Mutations in a minibinder against a putative NAD(P)H nitroreductase

The target is a putative NAD(P)H nitroreductase from Colwelliaceae.

Target sequence: MDAIELLLQRQSTAVLGDPAPKAADLNILLSAGMRVPDHGGLKPWHFHVISGQGLQRLSELYVEATTEDLSSMAGLIEGTSIDEHALNDKIAKVAKMPFRAPMIIVISTDYVEHNKVPQQEQLVAAGCCAQSMQMAAFALGYGAMWRTGTLAYNETVKKGLGMAEGNAIAGFLYIGTPTKVANNKPAKDYQDKVTYWK

Starting minibinder: MGLKDLFGGDDPEELAKKLIKYLDEKLKKGEKLMPKELKKEYDDAKQFLKEAEKSGDEEDYIKALDSAQEALDYYIIFLEPKINNQ

Backbone model:
Amino acid sequence: MDAIELLLQRQSTAVLGDPAPKAADLNILLSAGMRVPDHGGLKPWHFHVISGQGLQRLSELYVEATTEDLSSMAGLIEGTSIDEHALNDKIAKVAKMPFRAPMIIVISTDYVEHNKVPQQEQLVAAGCCAQSMQMAAFALGYGAMWRTGTLAYNETVKKGLGMAEGNAIAGFLYIGTPTKVANNKPAKDYQDKVTYWK
Amino acid sequence: MGLKDLFGGDDPEELAKKLIKYLDEKLKKGEKLMPKELKKEYDDAKQFLKEAEKSGDEEDYIKALDSAQEALDYYIIFLEPKINNQ
Repeated sequence: MDAIELLLQRQSTAVLGDPAPKAADLNILLSAGMRVPDHGGLKPWHFHVISGQGLQRLSELYVEATTEDLSSMAGLIEGTSIDEHALNDKIAKVAKMPFRAPMIIVISTDYVEHNKVPQQEQLVAAGCCAQSMQMAAFALGYGAMWRTGTLAYNETVKKGLGMAEGNAIAGFLYIGTPTKVANNKPAKDYQDKVTYWK
Repeated sequence: MGLKDLFGGDDPEELAKKLIKYLDEKLKKGEKLMPKELKKEYDDAKQFLKEAEKSGDEEDYIKALDSAQEALDYYIIFLEPKINNQ
């Protein structure tokens, strides 16, 4: 694929099926993630590759985190009752979320204490990893969807992934085989996003 | 509304618009009883829909739909029982 075409046409894919990236293709995705701009050469990230039985383990972690959040909300919201059937339905939906794709790569920070490179720049580097991986996935014929949401900020999720305290999840990168052919997208207007000096 | 399937079944644009319109109607009665988390997701859903209408991108409509679905879940679990017990 032409490199400029890739940069202009890469788009998110919501419906992702089998197969997941094969070992050789996964190696390309991870290698692309390692090539991002990184001040100080700190490599302040970690990649959590989740597939197969790992998706079930992530499902259980999501359920644990969501159950804790909903219980905390119930304790903080003064009232007589909650709809327990609706609560259980929400838990069941959350349990299914990891199975929206056959692979998830979670990109997390691994912050390094440094005099010159603050955590903001290290988080930007981790975000570049996610972008580079989804570019590589699209170039190889896969689809990807970069998701965040409440679970990306949840401390139970972070702990369950083995992240050291104080780190962030840059995103959950859902990866699989698209079921529809992606159509070319028109260029997006940038005029309102640009300021020129002189 | 609670039976929606987002996995390649329905058009995210139509689903987001329908669900937000439904929430507009349902939340009028419980505005003072509304949990903060519900209000945040409802407000985010409306903002994301406005942005999606400008961009036309399916991904942006999916963001709007995700926030609207969270707001609906909180409404059913936490707010609707309070309104019905009033």

The structures here are predicted, and every change in binding is a computational model's judgment of those structures, not a measurement.

Round 1 makes I62L + D73K + I77H in the binder's fourth helix. Ile62 rests on target Met145, and Asp73 forms salt bridges with target Lys90 and Lys93. Binder Ile77 lies against the target's Ala86, Leu87 and Lys90 and shares a backbone hydrogen bond with its Asp83. The variant comes out far behind the starting design in the prediction, and no reliable complex emerges. Lysine at 73 would face like charges, and histidine at 77 would bring a polar ring onto a largely nonpolar surface, so either could be responsible.

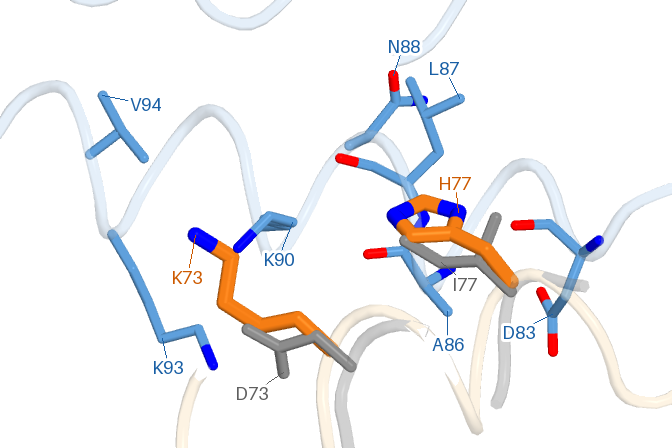
I77H and D73K, laid onto the earlier design's pose, near target Asp83, Ala86, Leu87, Lys90 and Lys93, with old side chains gray, new ones orange and target residues blue. Only one of the repeated predictions is pictured each time, with dashes for its possible hydrogen bonds; only those that persist from model to model count as bonds in the text.

Round 2 applies G8F + F78Q + N85M to the starting design. Gly8 makes no lasting contact and Asn85 only grazes target Ser81, while Phe78 sits in a hydrophobic patch formed by the target's Leu70, Met73, Ala74, Ile77 and Ile82. The set is strongly disfavored by the calculation, which cannot place the binder with confidence. The likeliest cause is glutamine, whose polar amide is a poor substitute for an aromatic ring among these side chains.

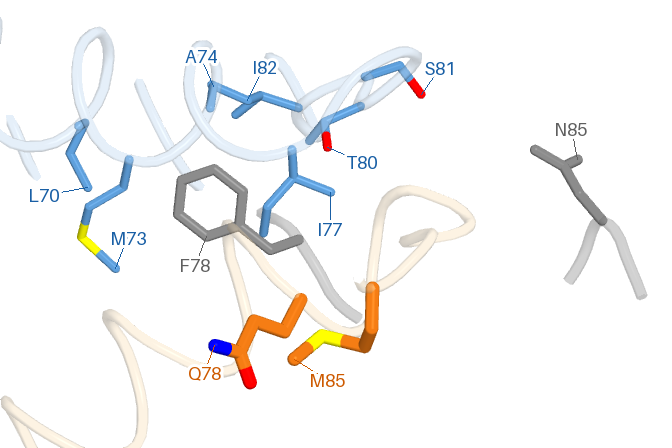
F78Q and N85M with target Leu70, Met73, Ala74, Ile77, Ser81 and Ile82.

Round 3 tries E37Q + E59I + I76L + F78M. Glu37 leans on target Met73, Glu59 hydrogen-bonds to target Ser12, Ile76 touches target Ala86, and Phe78 occupies the hydrophobic patch. Together the mutations are predicted to impair binding. Gln37 keeps its contact, Ile59 reaches target Met145 but loses the hydrogen bond, and Leu76 only brushes target Asp83 and Ala86. Met78 holds just the Leu70 and Met73 side of the patch, and binder Pro81 loses target Ile82. A new backbone hydrogen bond from binder Met1 to target Asp89 apparently cannot make up for these losses.

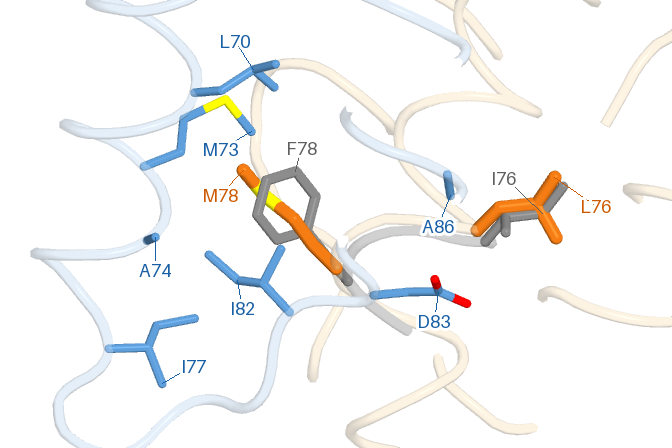
F78M and I76L with target Leu70, Met73, Ala74, Ile77, Ile82, Asp83 and Ala86.

Round 4 brings Q69S + D73E + F78W. Gln69 has no regular partner, Asp73 pairs with the target's Lys90 and Lys93, and Phe78 covers the patch. This combination is expected to hurt badly, and the binding mode becomes uncertain. Glutamate preserves the charge and tryptophan the aromatic character, but both are larger, so fit may matter as much as chemical class at one or both sites.

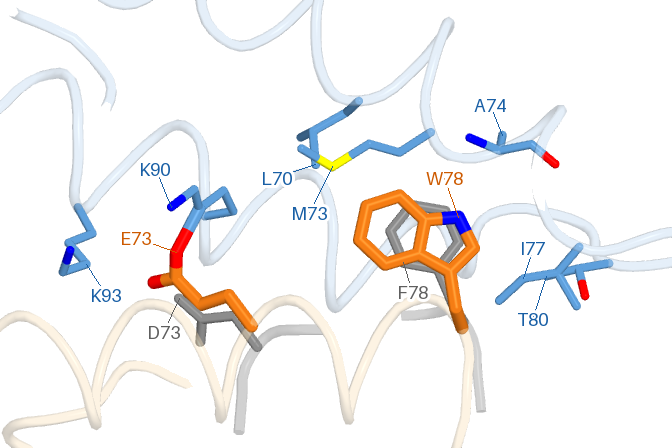
F78W and D73E with target Leu70, Met73, Ala74, Ile77, Lys90 and Lys93.

Round 5 consists of E59K + E70F + I77M + K82E. Glu59 bonds to target Ser12, Glu70 forms a salt bridge with target Lys90, and binder Ile77 lies along the target helix carrying that lysine. Lys82 skims target Ile77 and Glu78. Affinity is expected to be greatly reduced, and the model offers no dependable arrangement. Removing two acids that have polar partners is a plausible cause, though the flexible methionine could also fit less well than isoleucine.

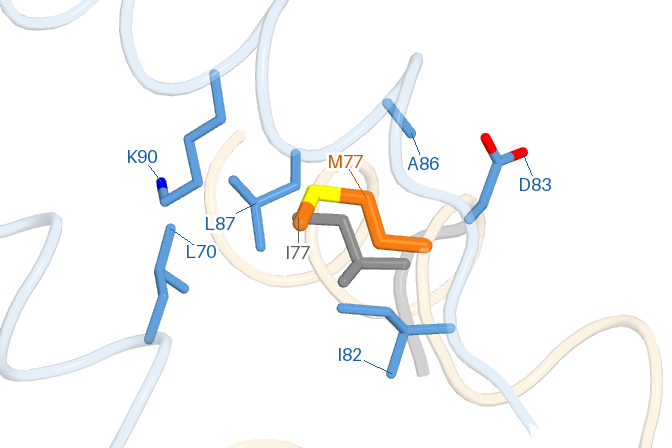
I77M, laid onto the earlier design's pose, with target Leu70, Ile82, Asp83, Ala86, Leu87 and Lys90.

In round 6 the mutations are E59D + I62R + E70D + Y74F. The original residues meet the target's Ser12, Met145, Lys90 and Met73, respectively. The prediction puts this variant far behind, with no trustworthy complex to inspect. The shorter aspartates may fall short of their partners, and arginine would put a positive charge by target Met145, close to target Arg147. The effect of removing the tyrosine hydroxyl cannot be separated from these.

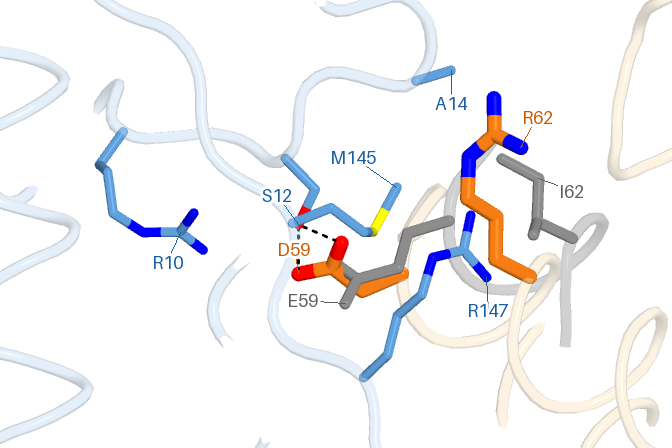
E59D and I62R with target Arg10, Ser12, Ala14, Met145 and Arg147.

Round 7 pairs D73F + I76L, replacing the aspartate that bridges target Lys90 and Lys93 and the isoleucine beside target Ala86. The calculation heavily disfavors the pair and leaves the binder's position unresolved. Leu76 was compatible with a defined complex in round 3, so suspicion falls on Phe73, which is bulky and cannot balance the lysines' charge.

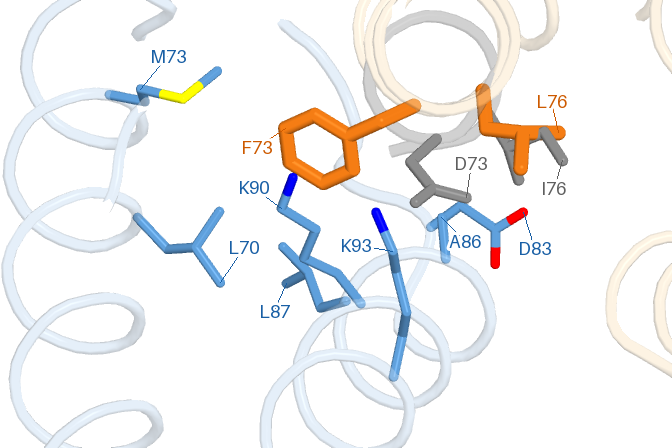
D73F and I76L with target Asp83, Ala86, Leu87, Lys90 and Lys93.

Round 8, again from the starting design, is I76M + K82V. Ile76 contacts target Ala86, and Lys82 lightly touches target Ile77 and Glu78. The pair is predicted to improve binding and becomes the running best. Met76 only skims target Asp83 and Ala86, while Val82 settles against target Thr80. Binder Ile77 gains a contact with target Leu70, although binder Glu80 now sits near the like charge of target Asp83. A compact nonpolar residue may suit this target loop better than a long lysine, but neither mutation is tested alone.

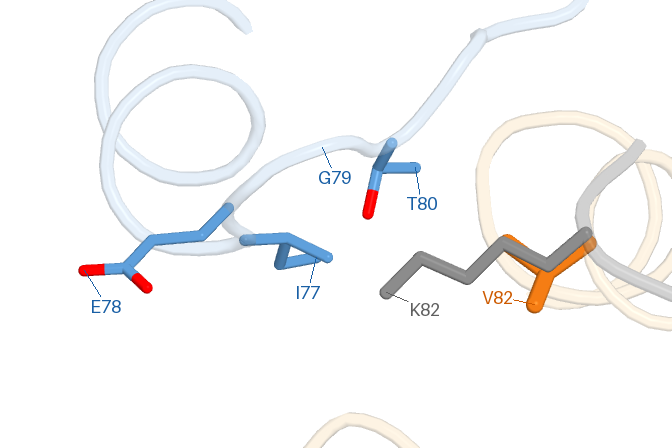
K82V beside target Ile77, Glu78, Gly79 and Thr80.

Round 9 adds E37M + M76L to the running best, where Glu37 rests on target Met73 and Met76 grazes target Asp83 and Ala86. Predicted binding is essentially unchanged, and the mutations are not kept. Both new residues repeat the old contacts, suggesting that neither site needs one particular side chain. Binder Ile62 loses target Met145 and binder Tyr74 loses target Leu70, without an evident net cost.

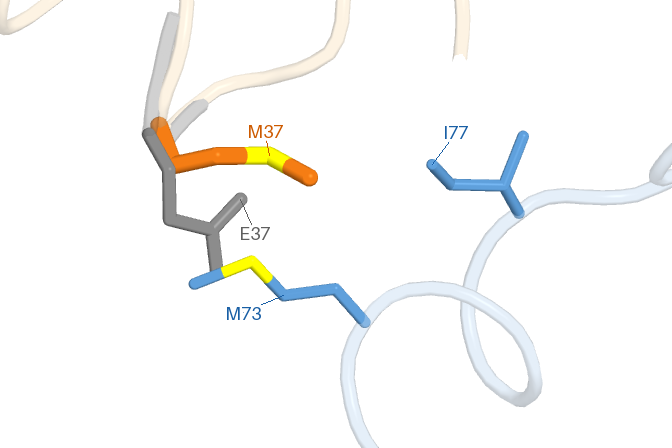
E37M next to target Met73 and Ile77.

Round 10 tests P35A + Q69F + F78Y. Pro35, in a binder loop, touches target Ile77, Gln69 just reaches target Lys93, and Phe78 sits in its patch. The set is predicted to impair binding severely, and no convincing placement is found. Tyrosine adds only a hydroxyl, but burying it among nonpolar residues could be costly. The ring at 69 and the loss of the loop proline may also contribute.

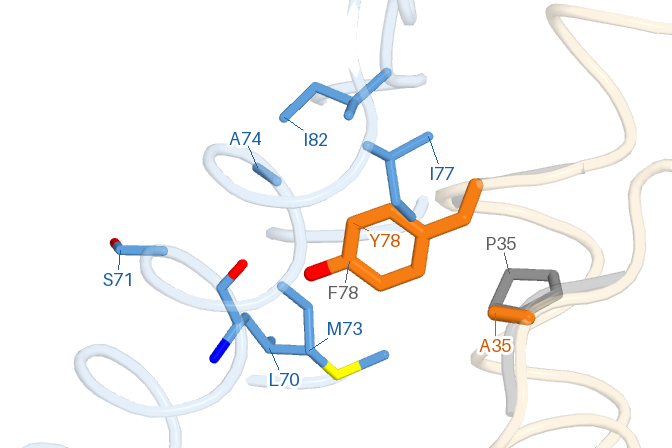
F78Y and P35A, laid onto the earlier design's pose, with target Leu70, Met73, Ala74, Ile77 and Ile82.

Round 11 combines E37N + M76L + V82L. Glu37 contacts target Met73, Met76 lies at the edge of target Asp83 and Ala86, and Val82 meets target Thr80. The variant comes out level with the running best in the prediction and is set aside. Asn37 and Leu76 keep the same partners, while Leu82 trades Thr80 for target Ile77. The target loop seems to accept either aliphatic residue.

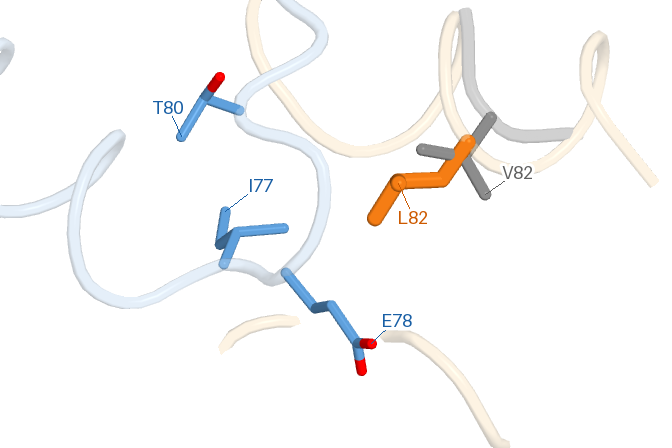
V82L beside target Ile77, Glu78 and Thr80.

Round 12 introduces G2S + P35I + E53N + Q69D. Gly2 and Glu53 have no stable partners on the target, Pro35 rests on target Ile77, and Gln69 brushes target Lys93. The mutations are expected to enhance affinity, and all four join the running best. Asp69 forms a salt bridge with Lys93, extending the row of binder acids that faces the target's lysines. That is the most plausible source of the gain, though it is not isolated. Ile35 only grazes target Met73 and Ile77, Ser2 and Asn53 remain unengaged, and binder Tyr74 loses its contact with target Leu70.

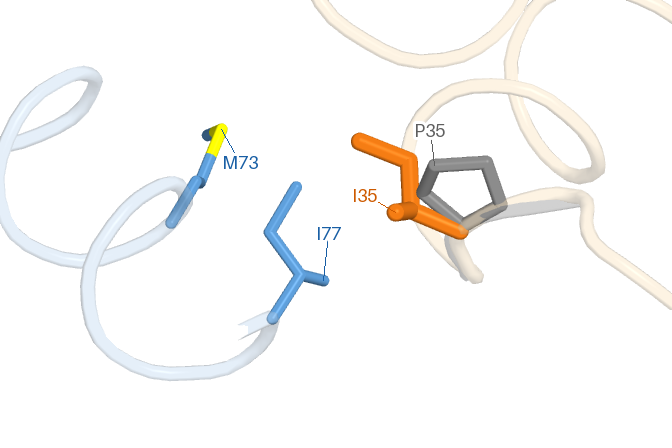
P35I near target Met73 and Ile77.

Round 13 makes E41Q + E70R + D73S. Glu41 skims target Thr150, Glu70 pairs with target Lys90, and Asp73 pairs with both Lys90 and Lys93. The result falls far behind the running best in the prediction. Gln41 keeps its light contact, Arg70 merely brushes target Lys90 and Thr150, and Ser73 still lies against Lys90, but the salt bridges from 70 and 73 are gone. Binder Tyr74 regains target Leu70. Since the complex stays defined, this is the clearest sign that the lysines call for negative charge as well as contact.

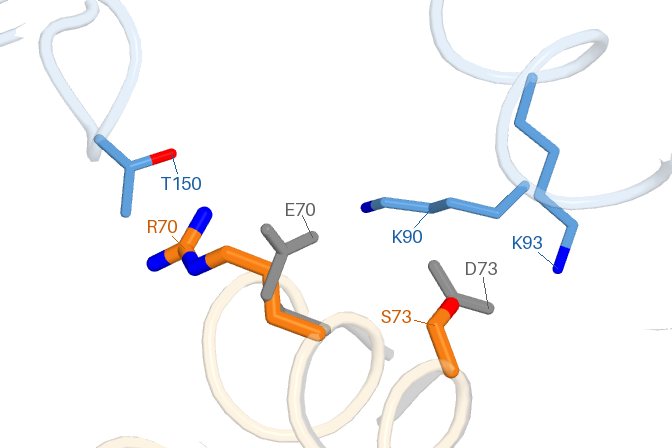
D73S and E70R with target Lys90, Lys93 and Thr150.

Round 14 is L19V + K63D + I83L, with Leu19 in the binder's second helix and the others in its fourth. None of the three is in regular contact with the target. The calculation favors the set, which becomes the running best. The new residues make no lasting contacts either, so the interface does not explain the gain. A change in the binder's own packing or overall charge is possible.

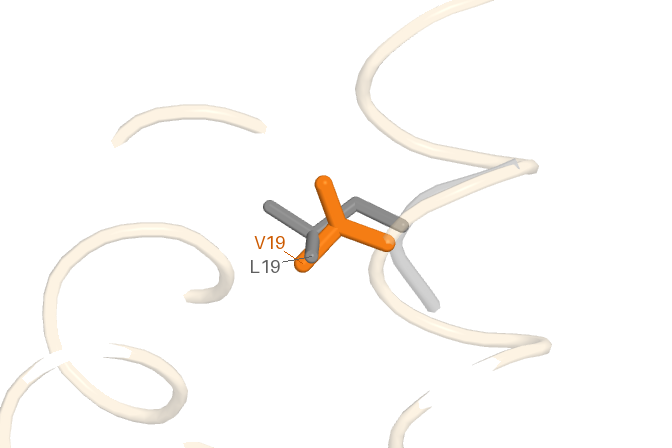
L19V, with no target residue close enough to be drawn.

Round 15 tries D69E + E70L + F78A. Asp69 and Glu70 form salt bridges with target Lys93 and Lys90, respectively, and Phe78 spans the hydrophobic patch. These mutations are expected to reduce affinity sharply. Glu69 keeps its bridge, but Leu70 only grazes target Met73, and Ala78 touches only target Ile77. The binder shifts, bringing its Leu3 onto target Ala86 and its Phe7 onto target Asp89 and Lys90. Meanwhile binder Met1 loses its hydrogen bond to Asp89, Glu37 leaves target Met73, and binder Asp73 loses its bridge to Lys93. Removing both the ring and an acid probably leaves too little to hold the original position.

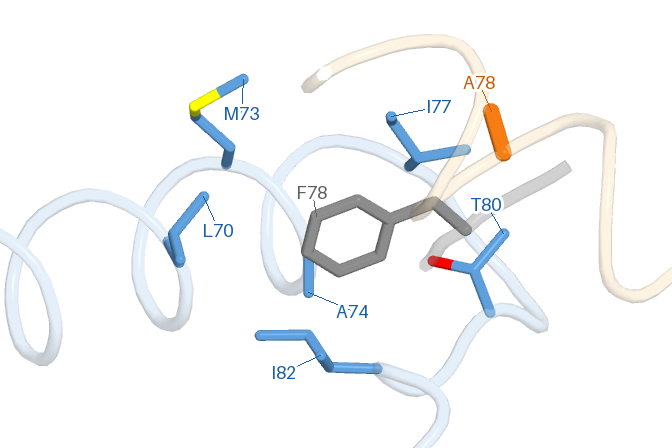
F78A with target Leu70, Met73, Ala74, Ile77, Thr80 and Ile82.

Round 16 applies D5E + N84D + N85A. Asp5 and Asn84 have no consistent target partners, and Asn85 hydrogen-bonds to target Ser81. The calculation shows no real difference, so the running best stands. None of the new residues engages the target, which suggests that the bond to Ser81 contributes little.

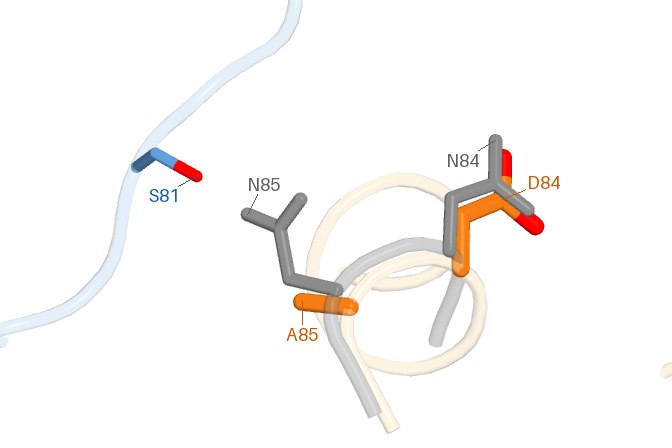
N85A and N84D near target Ser81.

The best design overall is the one from round 14, carrying G2S + L19V + P35I + E53N + K63D + Q69D + I76M + K82V + I83L. It comes out far ahead of the start in the prediction, and its interface is modelled with confidence.

Final minibinder: MSLKDLFGGDDPEELAKKVIKYLDEKLKKGEKLMIKELKKEYDDAKQFLKEANKSGDEEDYIDALDSADEALDYYMIFLEPVLNNQ

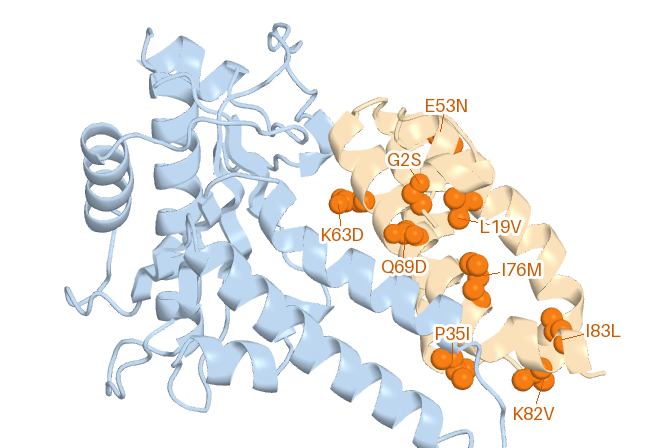
The whole final complex, with the target pale blue, the binder pale orange and the side chains that differ from the start as orange spheres.

The predictions favor a binder helix that presents a hydrophobic anchor beside a row of acids. The anchor is Phe78, against the target's Leu70, Met73, Ala74, Ile77 and Ile82, supported by binder Ile77 on target Ala86, Leu87 and Lys90. Binder Tyr74 and Pro81 add packing around it. The acids are Asp69, Glu70 and Asp73, facing target Lys90 and Lys93. Farther along, binder Asp66 pairs with target Arg147, Asp57 with target Lys188, and Glu59 with target Ser12, although the first two are never mutated.

Every variant that alters binder position 59, 70, 73, 77 or 78 is disfavored, always in company with other mutations, so the case for each is circumstantial. The calculations argue against neutral or positive residues at 70 and 73, and against smaller, larger or more polar replacements for Phe78. Even lengthening or shortening the acids at 59, 70 and 73 finds no support. There is more predicted freedom at the edges, where binder position 37 accepts polar or nonpolar residues, 76 takes methionine or leucine, 82 takes valine or leucine, and 85 can give up its hydrogen bond.